Side-chain requirements for a minibinder against the RASAL3 Ras-GAP domain

This site on the Ras-GAP domain of human RAS protein activator like-3 (RASAL3) posed a mixed chemical problem. Its helices presented leucines and other nonpolar side chains among acidic and basic ones, next to a largely polar loop. A binder had to cover the greasy patches without leaving charged or hydrogen-bonding groups buried and unpaired.

The target sequence was: GRAQALVTDLGTAELARCGGREALLFRENTLATKAIDEYMKLVAQDYLQETLGQVVRRLCASTEDCEVDPSKCPASELPEHQARLRNSCEEVFETIIHSYDWFPAELGIVFSSWREACKERGSEVLGPRLVCASLFLRLLCPAILAPSLFGLAPDHPAPGPARTLTLIAKVIQNLANRAPFGEKEAYMGFMNSFLEEHGPAMQCFLDQV

The starting design was a helical minibinder of 63 residues: MTVKELAERILEAYLNMSGKDPYHIAQRILTYGEDDGEFDEEYFKENVKLKEEAEEILKPYLQ

In silico complex, binder last:
Amino acid sequence: GRAQALVTDLGTAELARCGGREALLFRENTLATKAIDEYMKLVAQDYLQETLGQVVRRLCASTEDCEVDPSKCPASELPEHQARLRNSCEEVFETIIHSYDWFPAELGIVFSSWREACKERGSEVLGPRLVCASLFLRLLCPAILAPSLFGLAPDHPAPGPARTLTLIAKVIQNLANRAPFGEKEAYMGFMNSFLEEHGPAMQCFLDQV
Amino acid sequence: MTVKELAERILEAYLNMSGKDPYHIAQRILTYGEDDGEFDEEYFKENVKLKEEAEEILKPYLQ
């Protein structure tokens, strides 16, 4: 309806005004991105609960340490922490890629409209980037990192679980962006094999939504 | 929710952005890998112009 058109039109207008800064499109905070943020809060609550609610609440309650930064973790514990983090990322990845059956139709309409607008402007590869930034950078990954902001938990998690959720959200974000961990986050490099392994399935999911 | 109510909500969220907002901190962590959380002073100095432009863009929906 008109709400979808508002969000679609703001995104399309932002696309038209980007002036060659396509890499930053929908990654900065603009009127268009605040529009998609507020719209997703409105239409995606059930989707978030069904997709992330159970796994995130379990991780919030977990006492398992998943620290993988060598400066914050004894070397003898690192392999076990890395295995735990990989397993948790696998679980979150699986819940996301199997969520298409309850994906909000309202977001599907907006995303389809953006893909078509980008195609008509000769930038067909850009549409998928806008969808990925909206769904992952602005909804799913923040919901993993800060679940109380999205109603998935009553309170911000304790420092240990909060750290684990942060690391998971970074893995999922990099997976969705097809961006390996580099030197800035070198301690996450061990997860690059995870990104390679699961990249195709994540891209398949993104094509469906 | 009406399209007018959504437009009002969008405008309020846009004009009240803060680097100390937990949502924006989360986005910076995900984007840059750092948690500085702060908007700089230059951003706030431009807010008056941005407000007028946002209100004009949203005007058809606020009526």

Every structure and binding outcome described here came from computation, and none was measured. At the start, the binder's first and third helices lay against the target's Leu6, Leu31 and nearby residues, while its second helix reached the patch around target Leu137 and Leu145. Each mutant was made from the working design, meaning the best one up to that point.

Under H24P, T31G and E34D, predicted binding was far worse. Binder His24 had hydrogen-bonded to target Lys34, and Thr31 had grazed target Arg27 and Leu137. Neither replacement held a contact, although binder Asp34 reached target Leu24. Proline and glycine both tend to destabilize helices, so the second helix may have suffered.

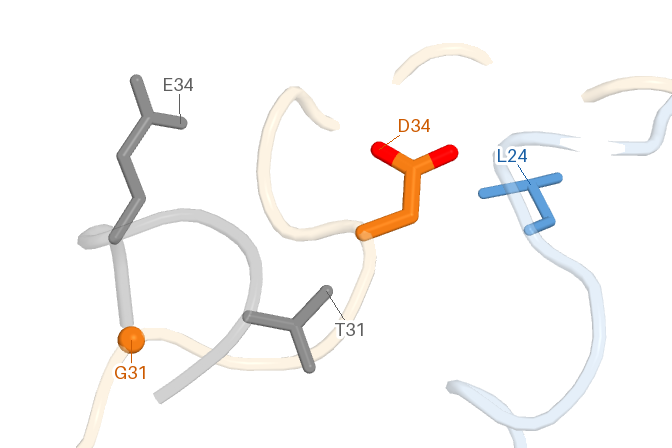
E34D and T31G near target Leu24, with the old binder laid onto the new pose, old side chains in gray, new ones in orange and target residues in blue. Each close-up shows one of several predicted models, with close polar atoms joined by dashes; some don't hold up in repeat predictions, and the text doesn't count them.

Y14L, I29V and Y32K made the design a better predicted binder. Binder Leu14 kept only target Lys34 from the tyrosine's broader footprint, Val29 still met target Leu145, and Lys32 merely brushed target Lys184, where there had been a backbone hydrogen bond. These thinner contacts did not explain the gain, though smaller side chains may have let the helices settle differently. All three substitutions were carried forward.

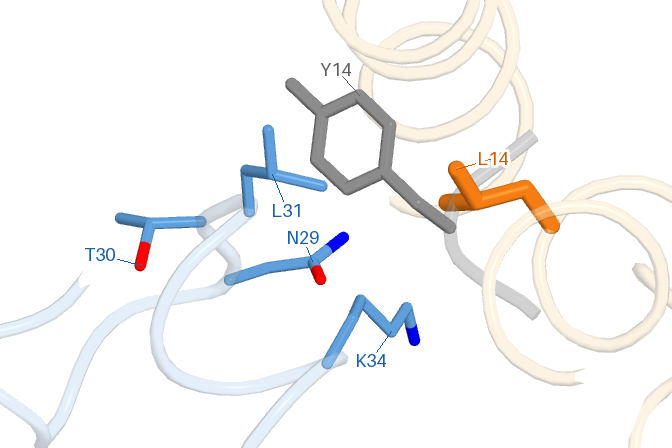
Y14L beside target Asn29, Thr30, Leu31 and Lys34.

Grafting D35E, E46R and L50V onto the working design left its modelled grip about the same. In the third helix, Arg46 added a salt bridge to target Glu28 but approached target Arg21, so attraction and repulsion may have offset each other. Binder Val50 traded target Asn29 for Leu31, and loop position 35 stayed off the target. The mutant was not kept.

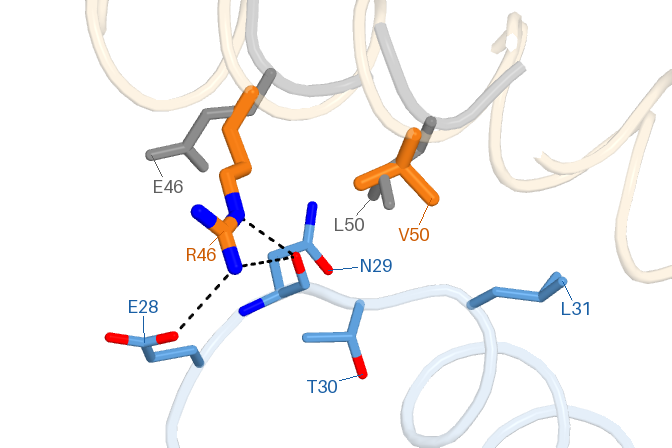
L50V and E46R with target Glu28, Asn29, Thr30 and Leu31.

Introduced together, V29D, Y43H and N47T were a large setback for predicted binding. The binder could not be placed reliably, so its new contacts were unknown. Binder Val29 had rested against target Leu145, probably a poor neighbor for a carboxylate, while Tyr43 and Asn47 had hydrogen-bonded to target Lys34 and Asn29, respectively.

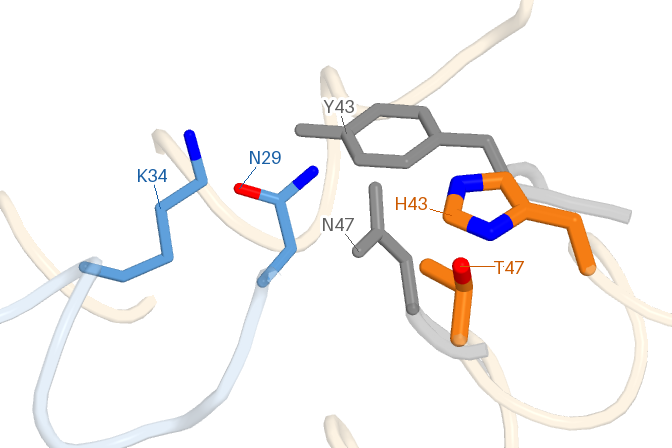
Y43H and N47T with target Asn29 and Lys34.

With V3W, Y23Q and Y43A, computed binding was much weaker. Early in the first helix, Val3 had fitted against target Arg2, Ala3 and Leu6, of which tryptophan kept only Arg2. Binder Gln23 reached target Arg138 but gave up Lys41 and Phe150, and Ala43 lost the tyrosine's hold on target Asn29 and Lys34. Any of these losses could have mattered.

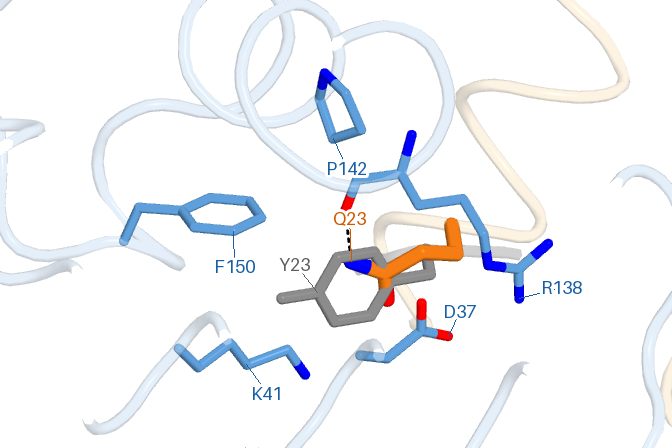
Y23Q among target Asp37, Lys41, Arg138, Pro142 and Phe150.

V3Y, R9H and T31Y made the design bind worse in the prediction. Binder Tyr3 exchanged target Ala3 for Ala5, and His9, shorter than arginine and mostly uncharged, lost the salt bridge to target Glu38. Binder Tyr31 gained contact with target Leu137 and hydrogen bonds to Gln173 and Asn177, which apparently did not compensate.

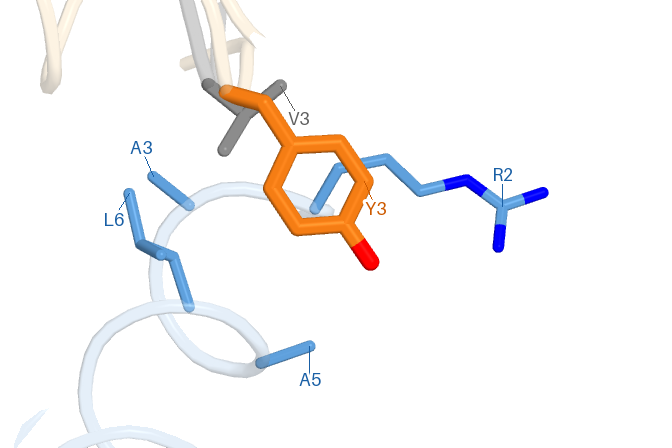
V3Y beside target Arg2, Ala3, Ala5 and Leu6.

Adding Q27Y, T31V and E46R to the working design slightly improved its predicted grip. Binder Val31 settled against target Leu137, where threonine had made no lasting contact, and a methyl in place of a hydroxyl plausibly suited that leucine. Binder Tyr27 only skimmed the same residue, and Arg46 lost the glutamate's hydrogen bond to target Asn29. The three substitutions were retained as a set.

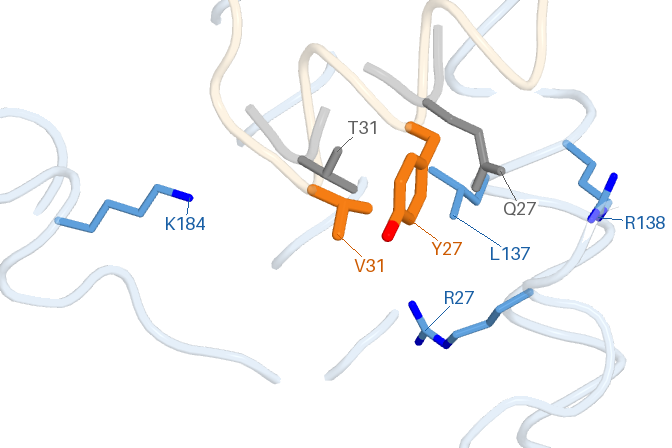
Q27Y and T31V with target Arg27, Leu137, Arg138 and Lys184.

In this binder, V29I, R46E and N47K were a setback for modelled binding. Binder Ile29 kept a backbone hydrogen bond to target Lys170 but left Leu145. In the third helix, Glu46 regained its hydrogen bond to target Asn29, while Lys47 lost the one asparagine had made there, suggesting that these bonds might not be interchangeable.

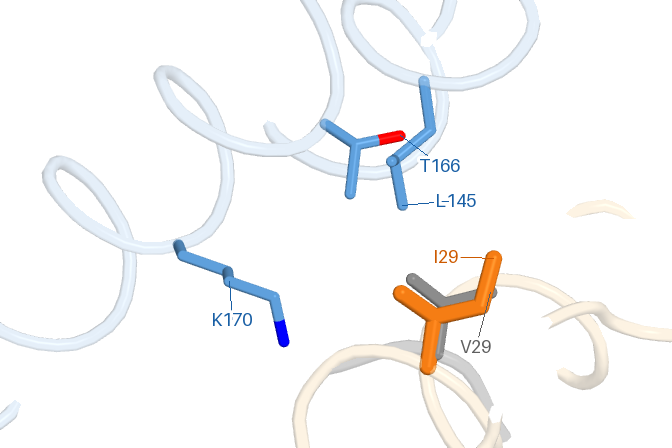
V29I near target Leu145, Thr166 and Lys170.

Under L14Q, K32Y and L50N, predicted binding fell sharply. Binder Leu14 had leaned on target Lys34, and Leu50 on target Asn29 and Thr30. Glutamine made only glancing contact and asparagine none that lasted, while the backbone bond from position 32 to target Lys184 survived. Replacing two nonpolar side chains with amides was the likelier cause.

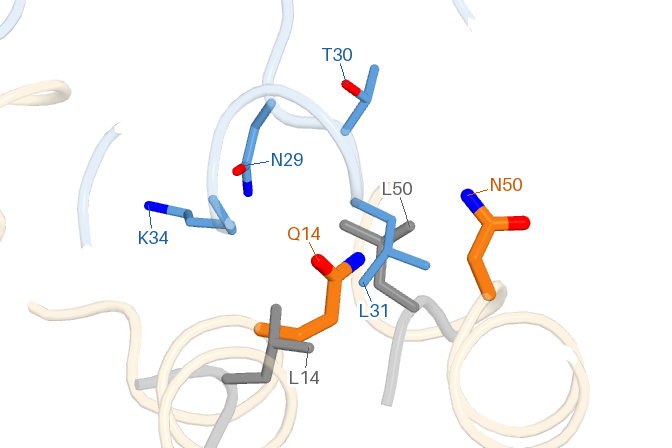
L50N and L14Q with target Asn29, Thr30, Leu31 and Lys34.

R9W, A54F and Y61V gave a far worse predicted binder, with no dependable model of the complex. The substitutions removed the binder arginine that paired with target Glu38, enlarged the alanine facing target Leu31 and shrank the tyrosine against target Leu6. Lost charge pairing, crowding and lost coverage were all possible causes.

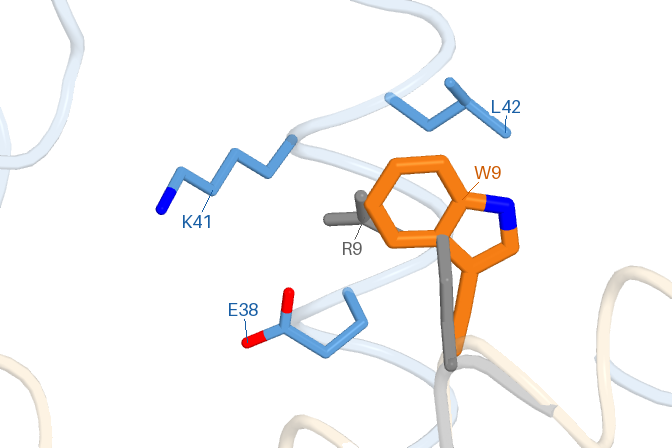
R9W with target Glu38, Lys41 and Leu42.

Grafting E8K, N47K and L50S onto the working design greatly loosened its computed grip. Binder position 8 held no contact before or after. Binder Lys47 again forfeited the hydrogen bond to target Asn29, and Ser50 no longer covered target Asn29 and Thr30, which pointed to a weaker attachment between the third helix and this loop.

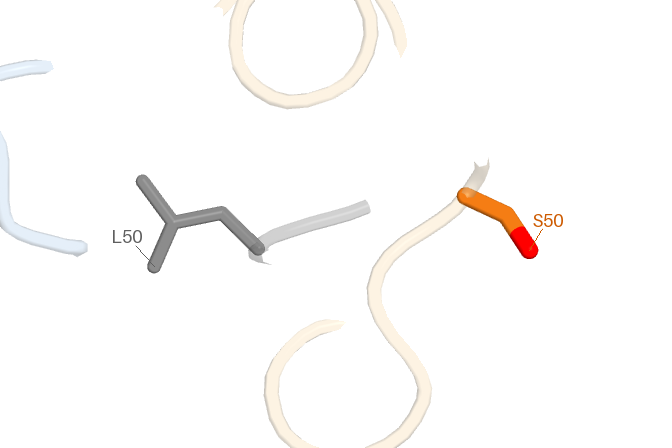
L50S with the old binder laid onto the new pose and no target residue near enough to draw.

Introduced into the working design, K20D, K32Y and R46Q were a slight setback for predicted binding. Binder loop position 20 still only grazed target Leu149, position 32 kept its backbone bond to target Lys184, and Gln46 gained a hydrogen bond to target Asn29. The contacts did not account for the small decline.

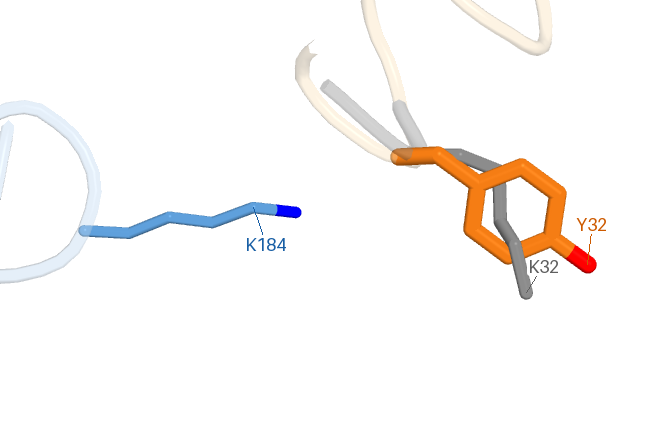
K32Y beside target Lys184.

With A13S, G37L and L50V, modelled binding was better. Binder Ser13 stayed against target Glu38, and loop residue Leu37, like the glycine, made no persistent contact. Binder Val50 shifted from target Asn29 and Thr30 to Thr30 and Leu31, a reasonable nonpolar match, while binder Tyr43 gained a backbone hydrogen bond to target Asn29. L50V had also appeared in a neutral mutant, so it could not be credited alone. This became the working design.

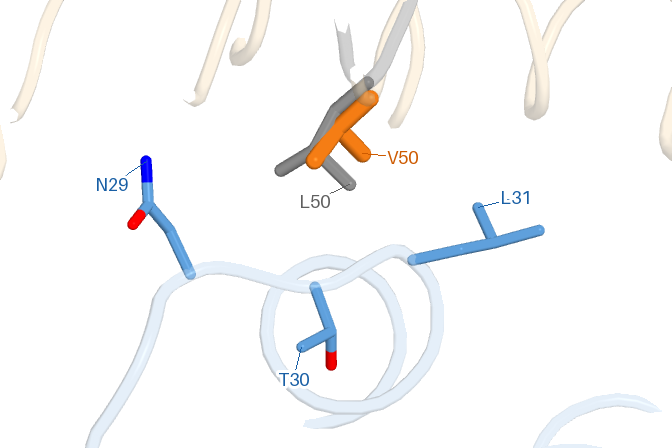
L50V with target Asn29, Thr30 and Leu31.

V3I, S13Y and A54M made predicted binding far poorer and left the binder's position uncertain. Each enlarged a compact binder residue: Val3 against the start of the target chain, Ser13 against target Glu38, and Ala54 just within reach of target Leu31. Crowding was plausible but could not be confirmed.

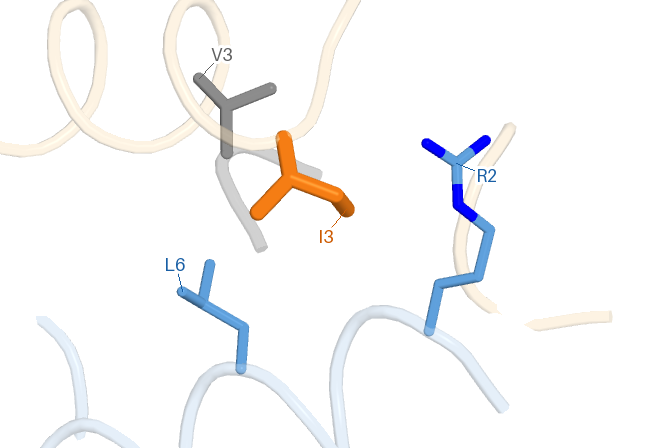
V3I near target Arg2 and Leu6, with the old binder laid onto the new pose.

Placing V3Q, R46T and A54Y on the working design severely weakened its expected grip. Again no trustworthy arrangement emerged. Glutamine put a polar group where binder Val3 had met target Ala3 and Leu6, threonine shortened a side chain that by then hydrogen-bonded to target Asn29, and tyrosine may have been too large beside target Leu31.

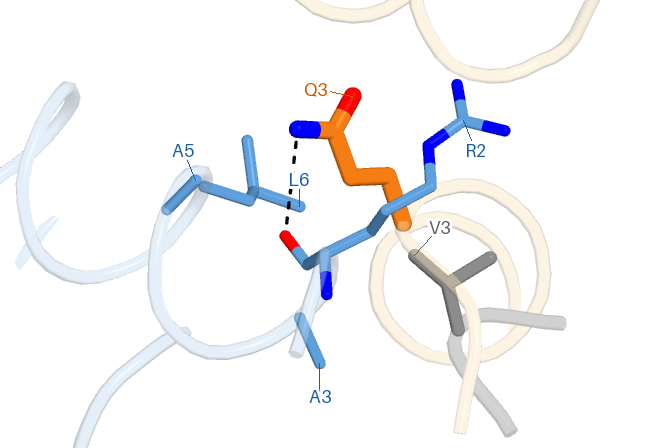
V3Q with target Arg2, Ala3, Ala5 and Leu6.

Made together, S13A, Y23A and K32Y were a setback for computed binding. Binder Tyr23 had hydrogen-bonded to the backbone of target Arg27 and lain against Leu137 and Arg138, whereas alanine reached only Arg138. Binder Ala13 still met target Glu38, and Tyr32 lost the backbone bond to target Lys184. Removing the ring at position 23 probably contributed.

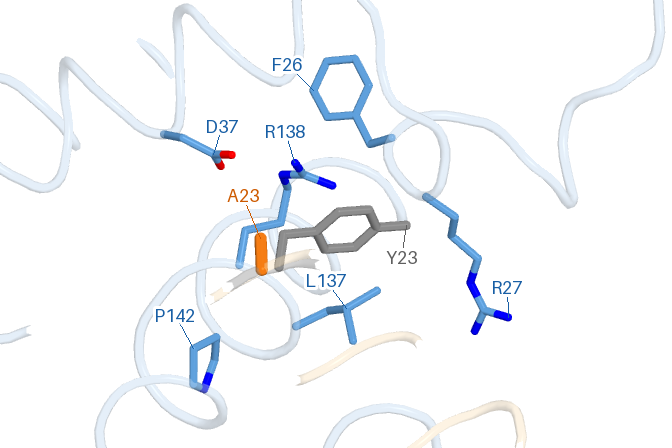
Y23A among target Phe26, Arg27, Asp37, Leu137, Arg138 and Pro142.

Under Y23R, L30I and K45R, predicted binding was worse. Binder Arg23 lost the bond to target Arg27 and formed a salt bridge with Asp37, but it also sat near target Lys41 and Arg138, whose positive charges may have cancelled the benefit. Binder Ile30 lost target Cys141, and position 45 stayed out of contact. The salt bridge from binder Arg9 to target Glu38 also disappeared.

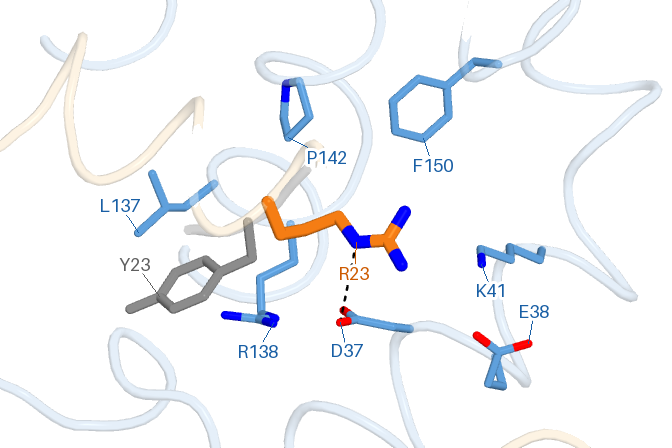
Y23R with target Asp37, Glu38, Lys41, Leu137, Arg138, Pro142 and Phe150.

L14S, P22V and Y27D made the design a weaker binder in the model. Binder Val22 added target Pro142 to the proline's contacts with Leu149 and Phe150, and Asp27 formed a salt bridge with target Arg27. However, binder Ser14 nearly let go of target Lys34, binder Asp21 lost its salt bridge to that lysine, and Tyr23 lost its bond to the target backbone. These losses seemingly outweighed the gains.

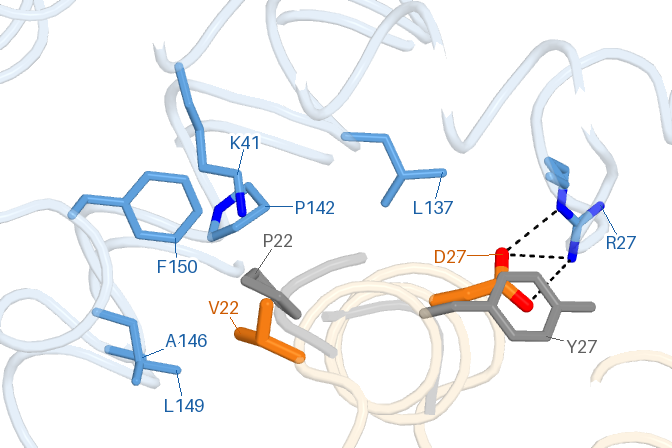
P22V and Y27D with target residues including Arg27, Pro142, Leu149 and Phe150.

The best design overall combined Y14L, I29V and Y32K with Q27Y, T31V and E46R, followed by A13S, G37L and L50V. It was predicted to bind far better than the starting design, and its interface was modelled with confidence.

Its sequence was: MTVKELAERILESLLNMSGKDPYHIAYRVLVKGEDDLEFDEEYFKRNVKVKEEAEEILKPYLQ

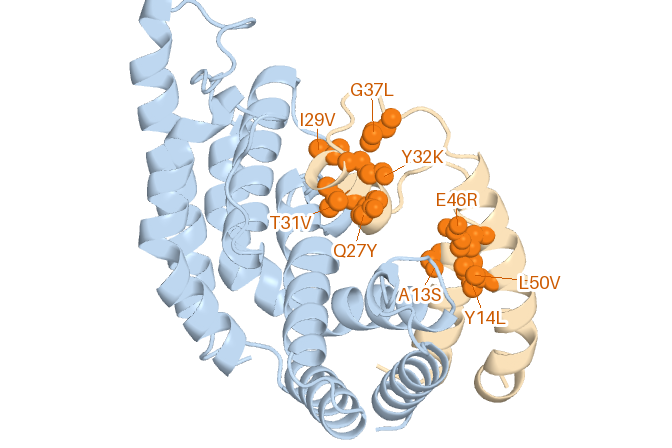
The final complex, with the target in pale blue, the binder in pale orange and side chains that differ from the start as orange spheres.

Because substitutions always came in groups, the preferences at single positions remained inferences. On the binder's first helix, the predictions favored a compact Val3 against target Arg2, Ala3 and Leu6, Arg9 paired with target Glu38, a small residue at 13, and aliphatic Ile10 and Leu14 along target Lys34. On the second, they favored Tyr23, able both to cover target Leu137 and Arg138 and to hydrogen-bond to the Arg27 backbone, with aliphatic Val29, Leu30 and Val31 against target Leu145, Cys141 and Leu137. On the third, they favored Tyr43 and Asn47 as hydrogen-bonding partners for target Asn29, valine or leucine at 50, and alanine at 54 beside target Leu31.

The predictions disfavored mutants with bulk at binder positions 3, 13 or 54, polar replacements at 14 or 50, aspartate at 29, proline at 24 with glycine at 31, or the loss of Arg9, Tyr23, Tyr43 or Asn47. New salt bridges on this surface of mixed charge did not by themselves signal an improvement. Predicted binding was best when modestly sized nonpolar side chains met the target's leucines and those four polar anchors stayed in place.